Reshaping a nanobody against a bacterial prolyl isomerase

The starting design is a nanobody that sits with its CDR3 loop in an aromatic pocket of the target, a bacterial peptidyl-prolyl cis-trans isomerase. Every structure and change in binding described here comes from computation, not measurement.

Target sequence: MPLSESDQPYIKTASGLEYRSLEEGQGEKPEASSTVTVHYMGCFEDGEQFDSSYDRDEPTTFPLSGVIPGWTEGLQLMSSGSKYQFRIPYDLGYGEAGYSGVIPPKATLYFEIELISFK

Starting nanobody: QVQLVESGGGMVQPGGSLRLSCAASGFTFSAYYMSWVRRAPGKGPEWVSTINYNGSRISYADSVKGRFTISRDNAKNTLYLQMNSLKPEDTALYYCARILLISQEGGIDHWGQGTQVTVSS

Backbone model:
């Protein structure tokens, strides 16, 4: 599934994470200790998808303490019901080494994330 | 319940071939990256090969490149490893693994029980 199109520029945080909102939810936002339930897709700069919960027809639950740093920071910007896109530089992703057979070294990762709920 | 069941192991002479299978059930197989991982006697897990959901991206450990071929049949929910030109150092318990990248566990969230491959004269 490709990233949704958007005219909005990415906003860069102090860490170098870049994000933009496609839809805004309401209410509180997760903390670094939260467990989130999301729909998401991840792709490379060229648009090739490497992961998608939509293809599984099932949301996925992650503790924010147990994911890549770009996710930990990014999900804390979102209220439930939000849909954001993220551009994650490699130092907030899988680093210079990448992940064998899936993520190349120094990869910039793009995510579209729909936050369903958290606790 | 996610299940991964490996088969096709056995004893074979050096230079021989084996084809491993992994039957998957309890999840949408075609939506996951899958890997083969092996454990030689007295050693920890060693990554062998990974295949993406449709086979368009495949990677191998250097020790098996040119000899092993990973493939999948999404209609049959089955992962395969064709092993040719087998060497004694390929002797190991071979595991099928399901990959979920964002998790801390190095992307592997489920393992099978393994199938034994023994390469000896």
């Amino acid at each position: 599934m490709p990233l949704s199109e958007s005219d909005q520029p990415y906003i860069k945080t102090a860490s170098g994470l870049e994000y933009r909102s496609l839809e805004e939810g309401q209410g509180e936002k997760p903390e670094a200790s939260s467990t989130v339930t999301v729909h998401y897709m991840g792709c490379f700069e060229d648009g090739e998808q490497f992961d998608s919960s939509y293809d599984r027809d099932e949301p996925t639950t992650f503790p924010l303490s147990g994911v890549i740093p770009g996710w930990t920071e990014g999900l804390q910007l979102m209220s439930s019901g939000s849909k954001y896109q993220f551009r994650i530089p490699y130092d907030l992703g899988y680093g210079e080494a990448g992940y064998s057979g899936v993520i190349p070294p120094k990869a910039t990762l793009y995510f579209e994330i729909e936050l369903i709920s958290f606790k | 319940q996610v299940q991964l069941v490996e088969s096709g192991g056995g004893m074979v002479q050096p230079g021989g071939s084996l084809r491993l299978s992994c039957a998957a059930s309890g999840f949408t197989f075609s939506a996951y990256y899958m890997s083969w991982v092996r454990r030689a006697p007295g050693k920890g897990p060693e990554w062998v090969s990974t295949i993406n959901y449709n086979g368009s991206r495949i990677s191998y450990a250097d020790s098996v490149k040119g000899r092993f071929t990973i493939s999948r049949d999404n209609a049959k929910n089955t992962l395969y490893l064709q092993m040719n030109s087998l060497k004694p150092e390929d002797t190991a318990l071979y595991y099928c693994a399901r990959i979920l990248l964002i998790s801390q566990e190095g992307g592997i969230d489920h393992w099978g029980q393994g199938t034994q491959v023994t390469v000896s004269s």

Numbering runs sequentially along each chain, without an antibody scheme, and residues belong to the binder unless marked as the target's. Ile102 reaches into the pocket, among target Tyr40, Phe62, Val67, Trp71 and Phe111. Around it, Tyr33 and Leu101 cover target Phe50 and Val102, CDR1 leans against target Arg56, and Arg57 in CDR2 forms a salt bridge with target Glu48. Each trial is compared with the best design so far, called the reference.

Trial 1 makes Ser103Leu and Glu105Gly in CDR3. Ser103 grazes target Phe62 and Gly66, while Glu105 has no lasting partner. True or false: the pair strengthens predicted binding?

Result: True, by a large margin, and this becomes the reference. Leu103 settles against target Phe62, while Gly105 stays free. Leucine probably suits the aromatic ring better than serine does, though this trial cannot separate the edits.

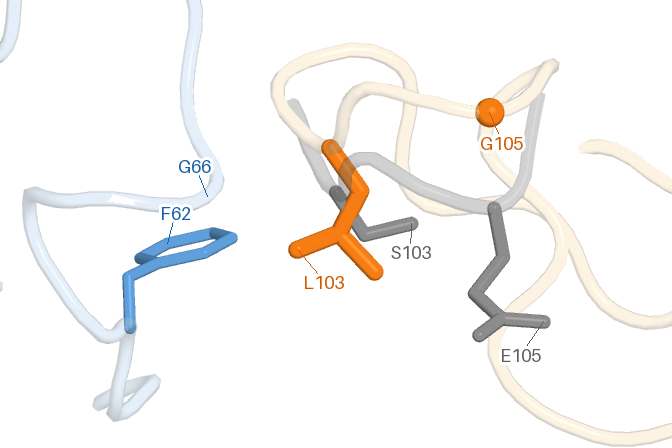
Ser103Leu and Glu105Gly near target Phe62 and Gly66, with old side chains gray, new ones orange and target residues blue. Here and below, any dashes link polar atoms that lie close in one sampled model; some don't hold up in repeat predictions, and the text doesn't count them.

Trial 2 makes Ala31Tyr in CDR1, where alanine rests against target Arg56. Does the modelled complex tighten or loosen?

Result: Neither, and Ala31 stays. Tyrosine meets the same arginine, so its ring appears to add little.

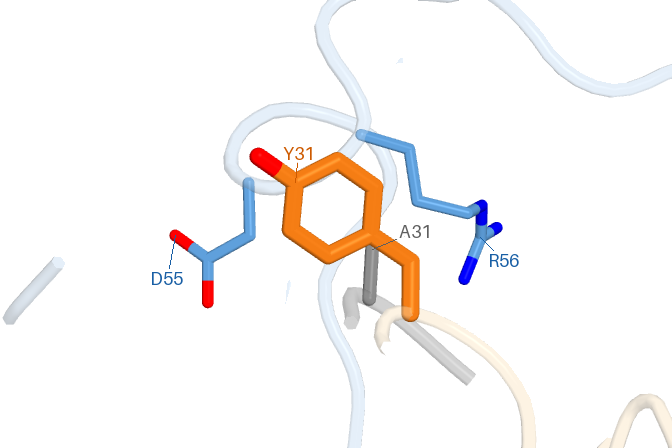
Ala31Tyr beside target Asp55 and Arg56.

Trial 3 combines Thr28Gln in CDR1 with Ile99Trp in CDR3. The old residues only brush target Arg56 and Tyr99, respectively. Is the variant likely to gain or lose affinity?

Result: It is predicted to lose affinity. Gln28 remains peripheral. Trp99 presses against target Tyr99 and Val102, but Leu101 loses that tyrosine, suggesting that the bulky ring competes with an existing contact.

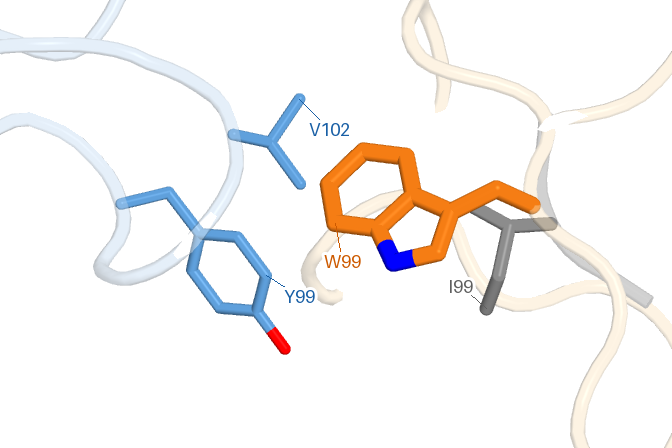
Ile99Trp beside target Tyr99 and Val102.

Trial 4 makes Thr50Met in CDR2, where threonine just reaches target Val102. How does this alter the interaction?

Result: The computed interaction is essentially unaltered, so Thr50 stays. Methionine lies against target Tyr99 and Val102, but covering more of this patch brings no evident benefit.

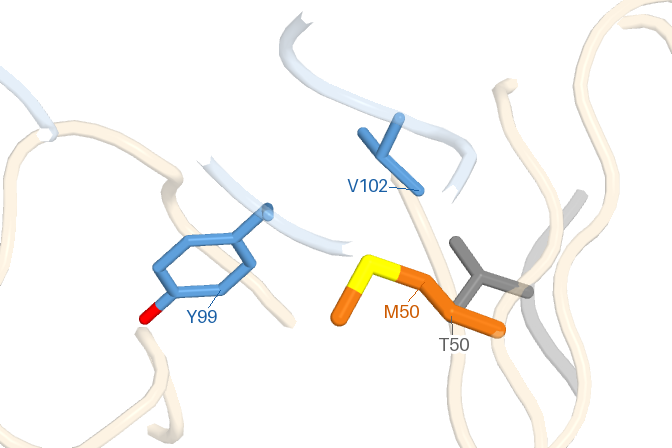
Thr50Met beside target Tyr99 and Val102.

Trial 5 makes Leu103Gly, where leucine rests on target Phe62. True or false: this strengthens predicted binding?

Result: False; predicted binding gets far weaker. Glycine only skims target Phe62 and Gly66, and neighboring Ile102 and Gln104 lose hydrogen bonds to the target backbone. This single edit shows that Leu103 matters, probably both by covering the ring and by steadying the loop.

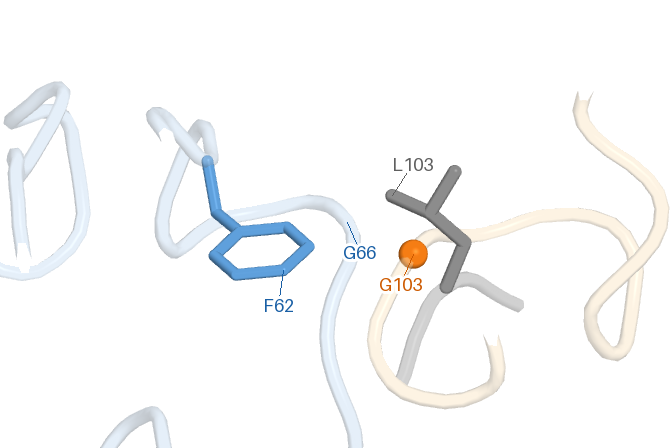
Leu103Gly beside target Phe62 and Gly66.

Trial 6 pairs Ile102Asn, in the pocket, with Leu103Ile, against target Phe62. Does the modelled complex tighten or loosen?

Result: It loosens. Ile103 still meets target Phe62, but Asn102 gives up target Tyr40, Val67 and a hydrogen bond to target Tyr94. Burying a polar amide among hydrophobic side chains is a likely cost, although either edit could contribute.

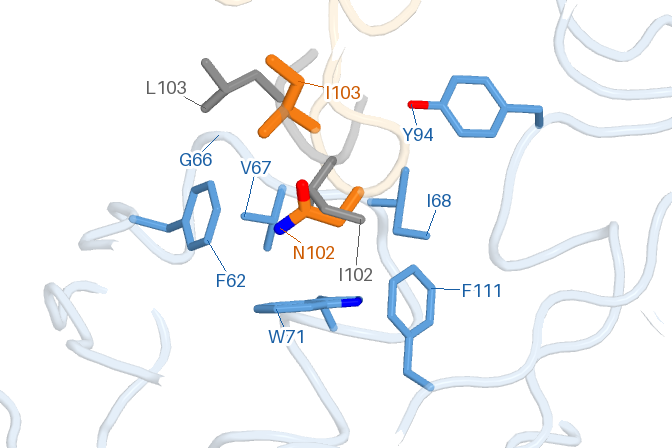
Ile102Asn and Leu103Ile among target Phe62, Val67, Trp71, Tyr94 and Phe111.

Trial 7 makes Tyr32Phe and Leu100Arg. Tyr32 hydrogen-bonds to target Arg56, and Leu100 in CDR3 covers target Thr60 and Phe62. Is affinity likely to rise or fall?

Result: It is expected to fall. Phe32 touches target Arg56 without the hydrogen bond, while Arg100 loses leucine's contacts and brings positive charge near that same arginine. Both changes plausibly hurt.

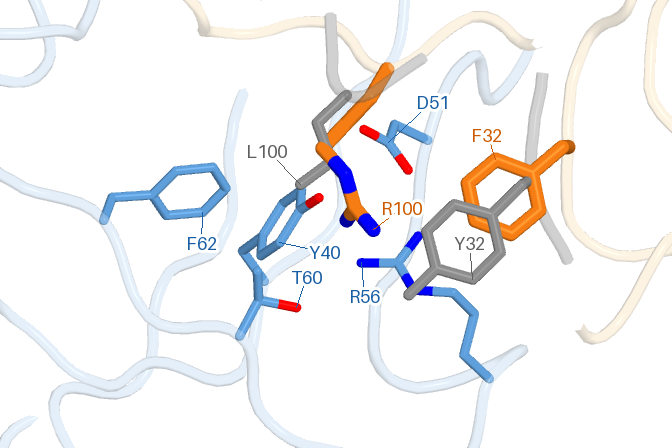
Leu100Arg and Tyr32Phe near target Arg56, Thr60 and Phe62.

Trial 8 makes Tyr32Arg and Tyr53Arg. Tyr32 bonds to target Arg56, while Tyr53 in CDR2 grazes target Gln49. How does the interaction change?

Result: The predicted interaction is about the same, and the reference stands. Arg53 gains a salt bridge to target Asp55 and a hydrogen bond to target Gln49. Arg32, however, sits against like-charged target Arg56, and CDR3 sheds some hydrophobic contacts, so gains and losses may cancel.

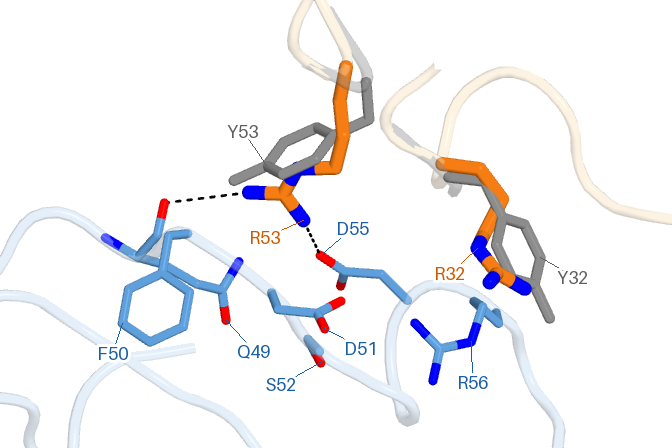
Tyr53Arg and Tyr32Arg near target Gln49, Asp55 and Arg56.

Trial 9 makes Asn54Asp and Leu103Ser. Asn54 in CDR2 has no stable contact, and Leu103 lies on target Phe62. True or false: the pair improves predicted binding?

Result: False; predicted binding weakens. Asp54 finds no partner, and Ser103 leaves the ring, merely brushing target Gly66. This fits a preference for leucine, though the added charge may also matter.

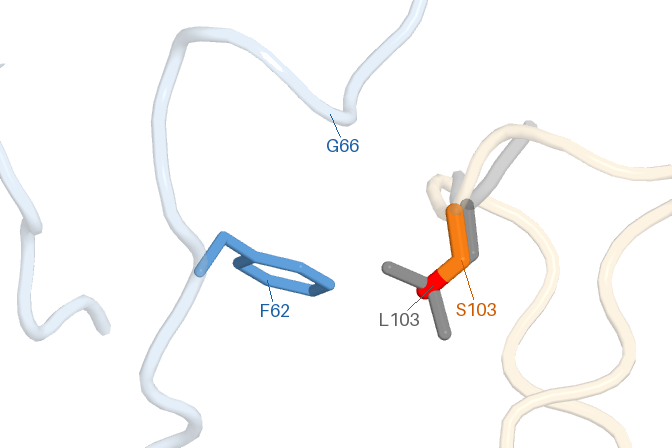
Leu103Ser beside target Phe62 and Gly66.

Trial 10 makes Ala31Asn and Gly107Arg. Ala31 contacts target Arg56, and Gly107 in CDR3 lightly touches target Tyr99. Does the modelled complex tighten or loosen?

Result: It loosens. Asn31 keeps alanine's contact, and Arg107 engages nothing consistently. The contacts offer no clear explanation.

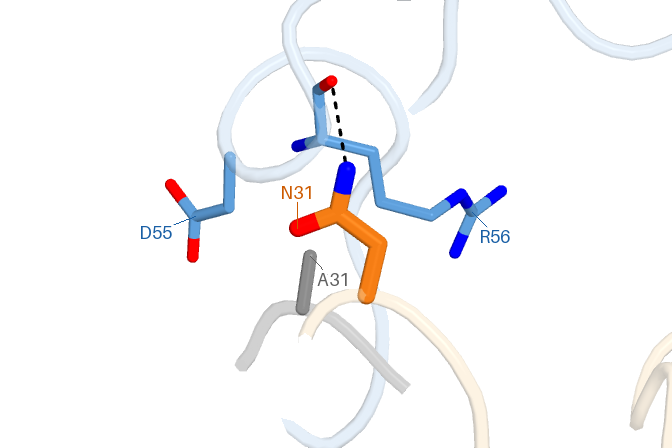
Ala31Asn beside target Asp55 and Arg56.

Trial 11 joins Tyr53Phe with Ile99Trp, replacing residues that skim target Gln49 and Tyr99, respectively. Is the variant likely to gain or lose affinity?

Result: A loss is predicted. Phe53 meets target Phe50, and Trp99 meets target Tyr99 and Val102. Yet Tyr33 loses its hydrogen bond to target Phe50, and Leu101 again parts from target Tyr99. As in trial 3, new contacts may be displacing better ones.

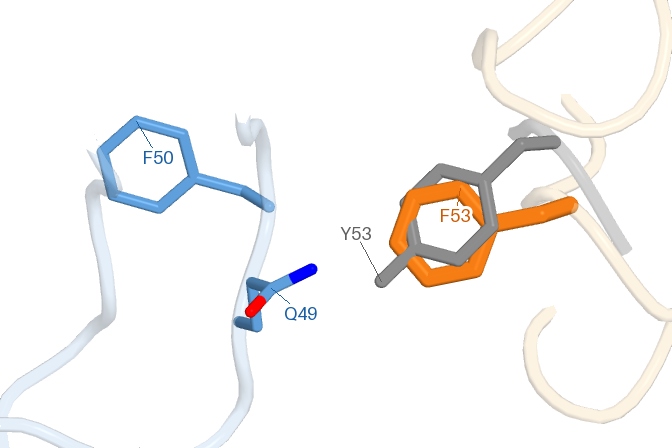
Tyr53Phe beside target Gln49 and Phe50.

Trial 12 makes Tyr32Thr and Ile102Asn. The tyrosine bonds to target Arg56, and the isoleucine fills the pocket. How is the interaction altered?

Result: The computed interaction is diminished. Thr32 falls out of contact, and Asn102 loses the same partners as in trial 6. The pocket again seems to disfavor a polar occupant, though this edit is never tested alone.

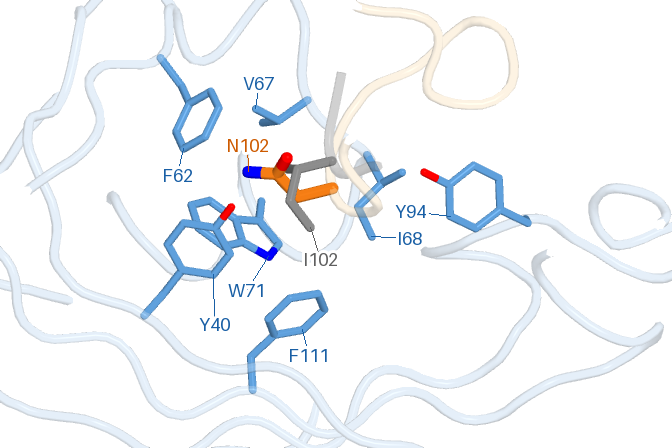
Ile102Asn among target Tyr40, Phe62, Val67, Trp71 and Phe111.

Trial 13 makes Ala31Gly, where alanine touches target Arg56. True or false: this strengthens predicted binding?

Result: True, predicted binding improves, and Gly31 joins the reference. Its backbone hydrogen-bonds to target Arg56. Glycine's flexibility may allow a geometry that alanine, tyrosine and asparagine do not readily adopt.

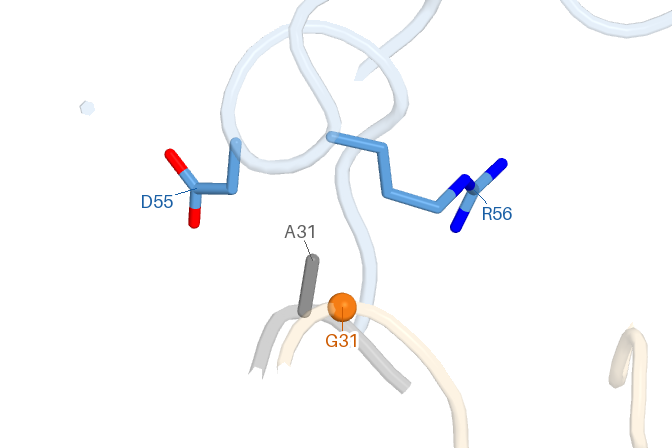
Ala31Gly beside target Asp55 and Arg56.

Trial 14 makes Arg57Leu and Leu103Asn. Arg57 touches target Phe44 and pairs with target Glu48, while Leu103 covers target Phe62. Does the modelled complex tighten or loosen?

Result: It loosens. Leu57 loses arginine's contacts, and Asn103 keeps the ring contact but with a polar group. The missing salt bridge and poorer hydrophobic match could each contribute.

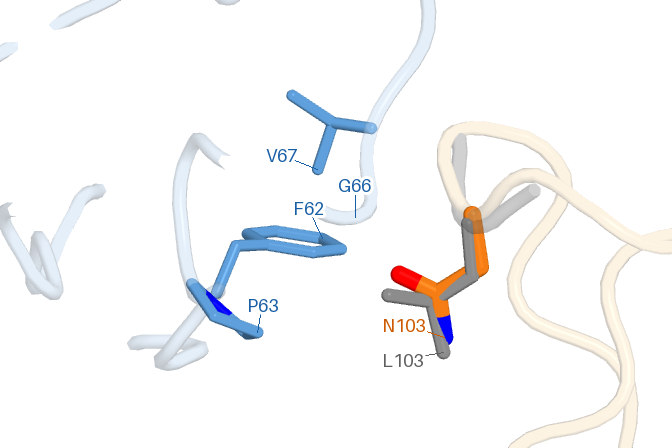
Leu103Asn near target Phe62, Pro63, Gly66 and Val67.

Trial 15 makes Tyr53Pro and Gln104Leu. Tyr53 now rests against target Phe50, while Gln104 in CDR3 touches and hydrogen-bonds to target Gly66 and Val67. Is affinity likely to rise or fall?

Result: It is predicted to rise, and both edits enter the reference. Leu104 keeps the backbone bond to target Gly66, loses the bond to target Val67 and extends its packing to target Ile68. Pro53 makes no lasting contact, Leu101 gains target Asp51, and Gly31 loses its hydrogen bond. Leucine plausibly suits this nonpolar rim, but proline's share is unknown.

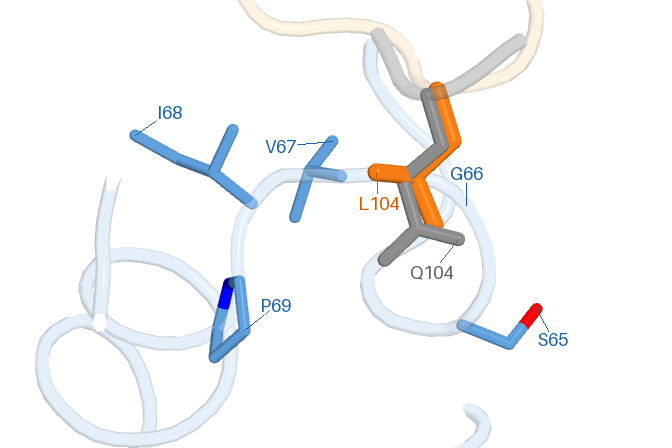
Gln104Leu along target Gly66, Val67 and Ile68.

Trial 16 makes Ile102Leu, where isoleucine nestles among target Phe62, Val67, Trp71 and Phe111. How does the interaction change?

Result: The predicted interaction hardly changes, so Ile102 stays. Leucine gains packing with target Tyr40 and Ile68 but loses target Val67 and the bond to target Tyr94. The pocket apparently accepts either hydrophobic shape.

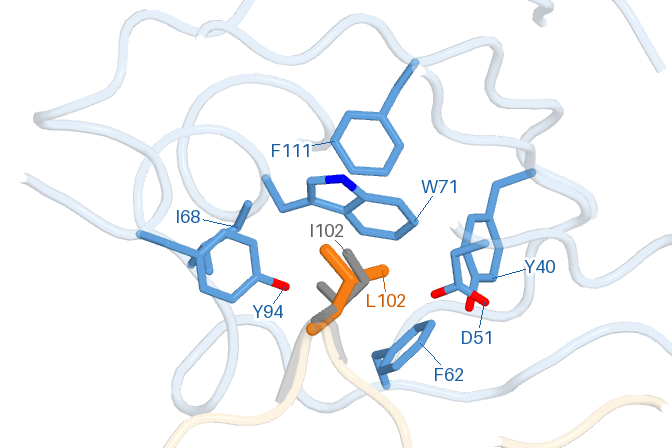
Ile102Leu among target Tyr40, Phe62, Ile68, Trp71 and Phe111.

Trial 17 applies Thr50Met to the current reference, where threonine grazes target Tyr99. True or false: this strengthens predicted binding?

Result: False; predicted binding is essentially unchanged, and the edit is dropped. Methionine again reaches target Tyr99 and Val102 to no apparent advantage.

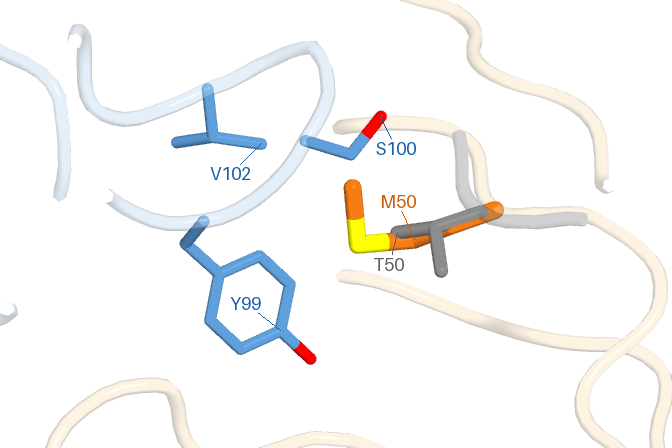
Thr50Met beside target Tyr99, Ser100 and Val102.

Trial 18 makes Pro53Lys and Ile99Thr. Pro53 has no regular partner, and Ile99 brushes target Tyr99. Does the modelled complex tighten or loosen?

Result: It loosens, although Lys53 forms salt bridges with target Asp51 and Asp55. Thr99 disengages, Leu100 loses target Thr60, and Leu101 loses target Asp51. The charge pairs may not repay the disturbance to CDR3.

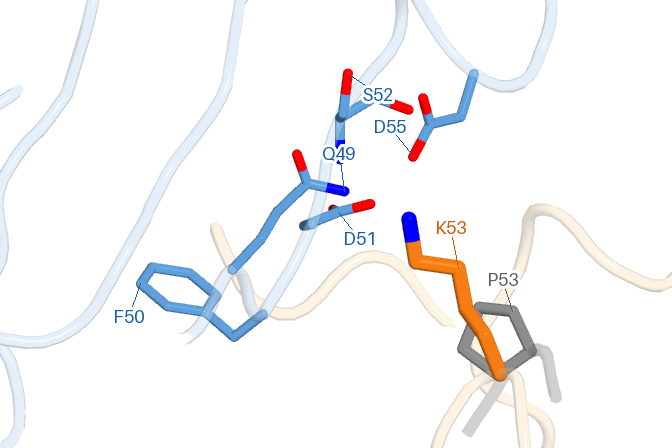
Pro53Lys near target Asp51 and Asp55.

Trial 19 makes Tyr32His, where tyrosine lies against target Arg56 and now hydrogen-bonds to target Glu58. Is the variant likely to gain or lose affinity?

Result: Likely neither; predicted affinity holds, and Tyr32 stays. Histidine retains the arginine contact without the hydrogen bond, suggesting that this bond is dispensable.

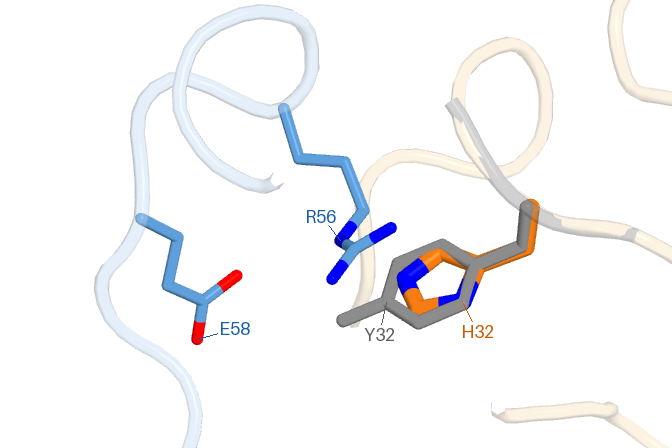
Tyr32His beside target Arg56 and Glu58.

The best design is the reference from trial 15, carrying Ala31Gly, Tyr53Pro, Ser103Leu, Gln104Leu and Glu105Gly. It is predicted to bind far better than the start, and its interface is modelled with confidence.

Final nanobody: QVQLVESGGGMVQPGGSLRLSCAASGFTFSGYYMSWVRRAPGKGPEWVSTINPNGSRISYADSVKGRFTISRDNAKNTLYLQMNSLKPEDTALYYCARILLILLGGGIDHWGQGTQVTVSS

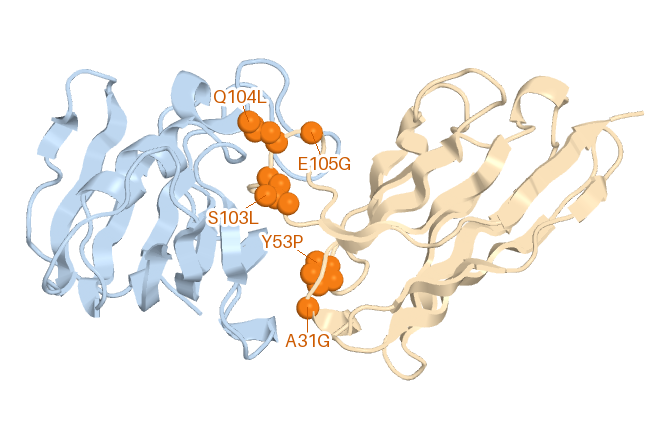
The final complex, with the target pale blue, the binder pale orange and side chains that differ from the start as orange spheres.

Against this target, the predictions favor a hydrophobic CDR3 stretch from position 100 to 104. Isoleucine or leucine at 102 fills the pocket, and leucine at 103 covers target Phe62, the contact best supported by a single edit. Leucines at 100, 101 and 104 line the surroundings, while the loop's backbone hydrogen-bonds to target Gly66, Ile68 and Tyr94. Outside CDR3, the favored design has glycine at 31, a ring at 32 against target Arg56, Tyr33 on target Phe50 and Arg57 paired with target Glu48.

The predictions argue strongly against glycine at 103. Less certainly, because the edits come in pairs, they disfavor polar residues at 102 or 103, arginine at 100 and tryptophan at 99. Extra peripheral contacts, even salt bridges, bring no predicted gain in variants that also lose CDR3 packing.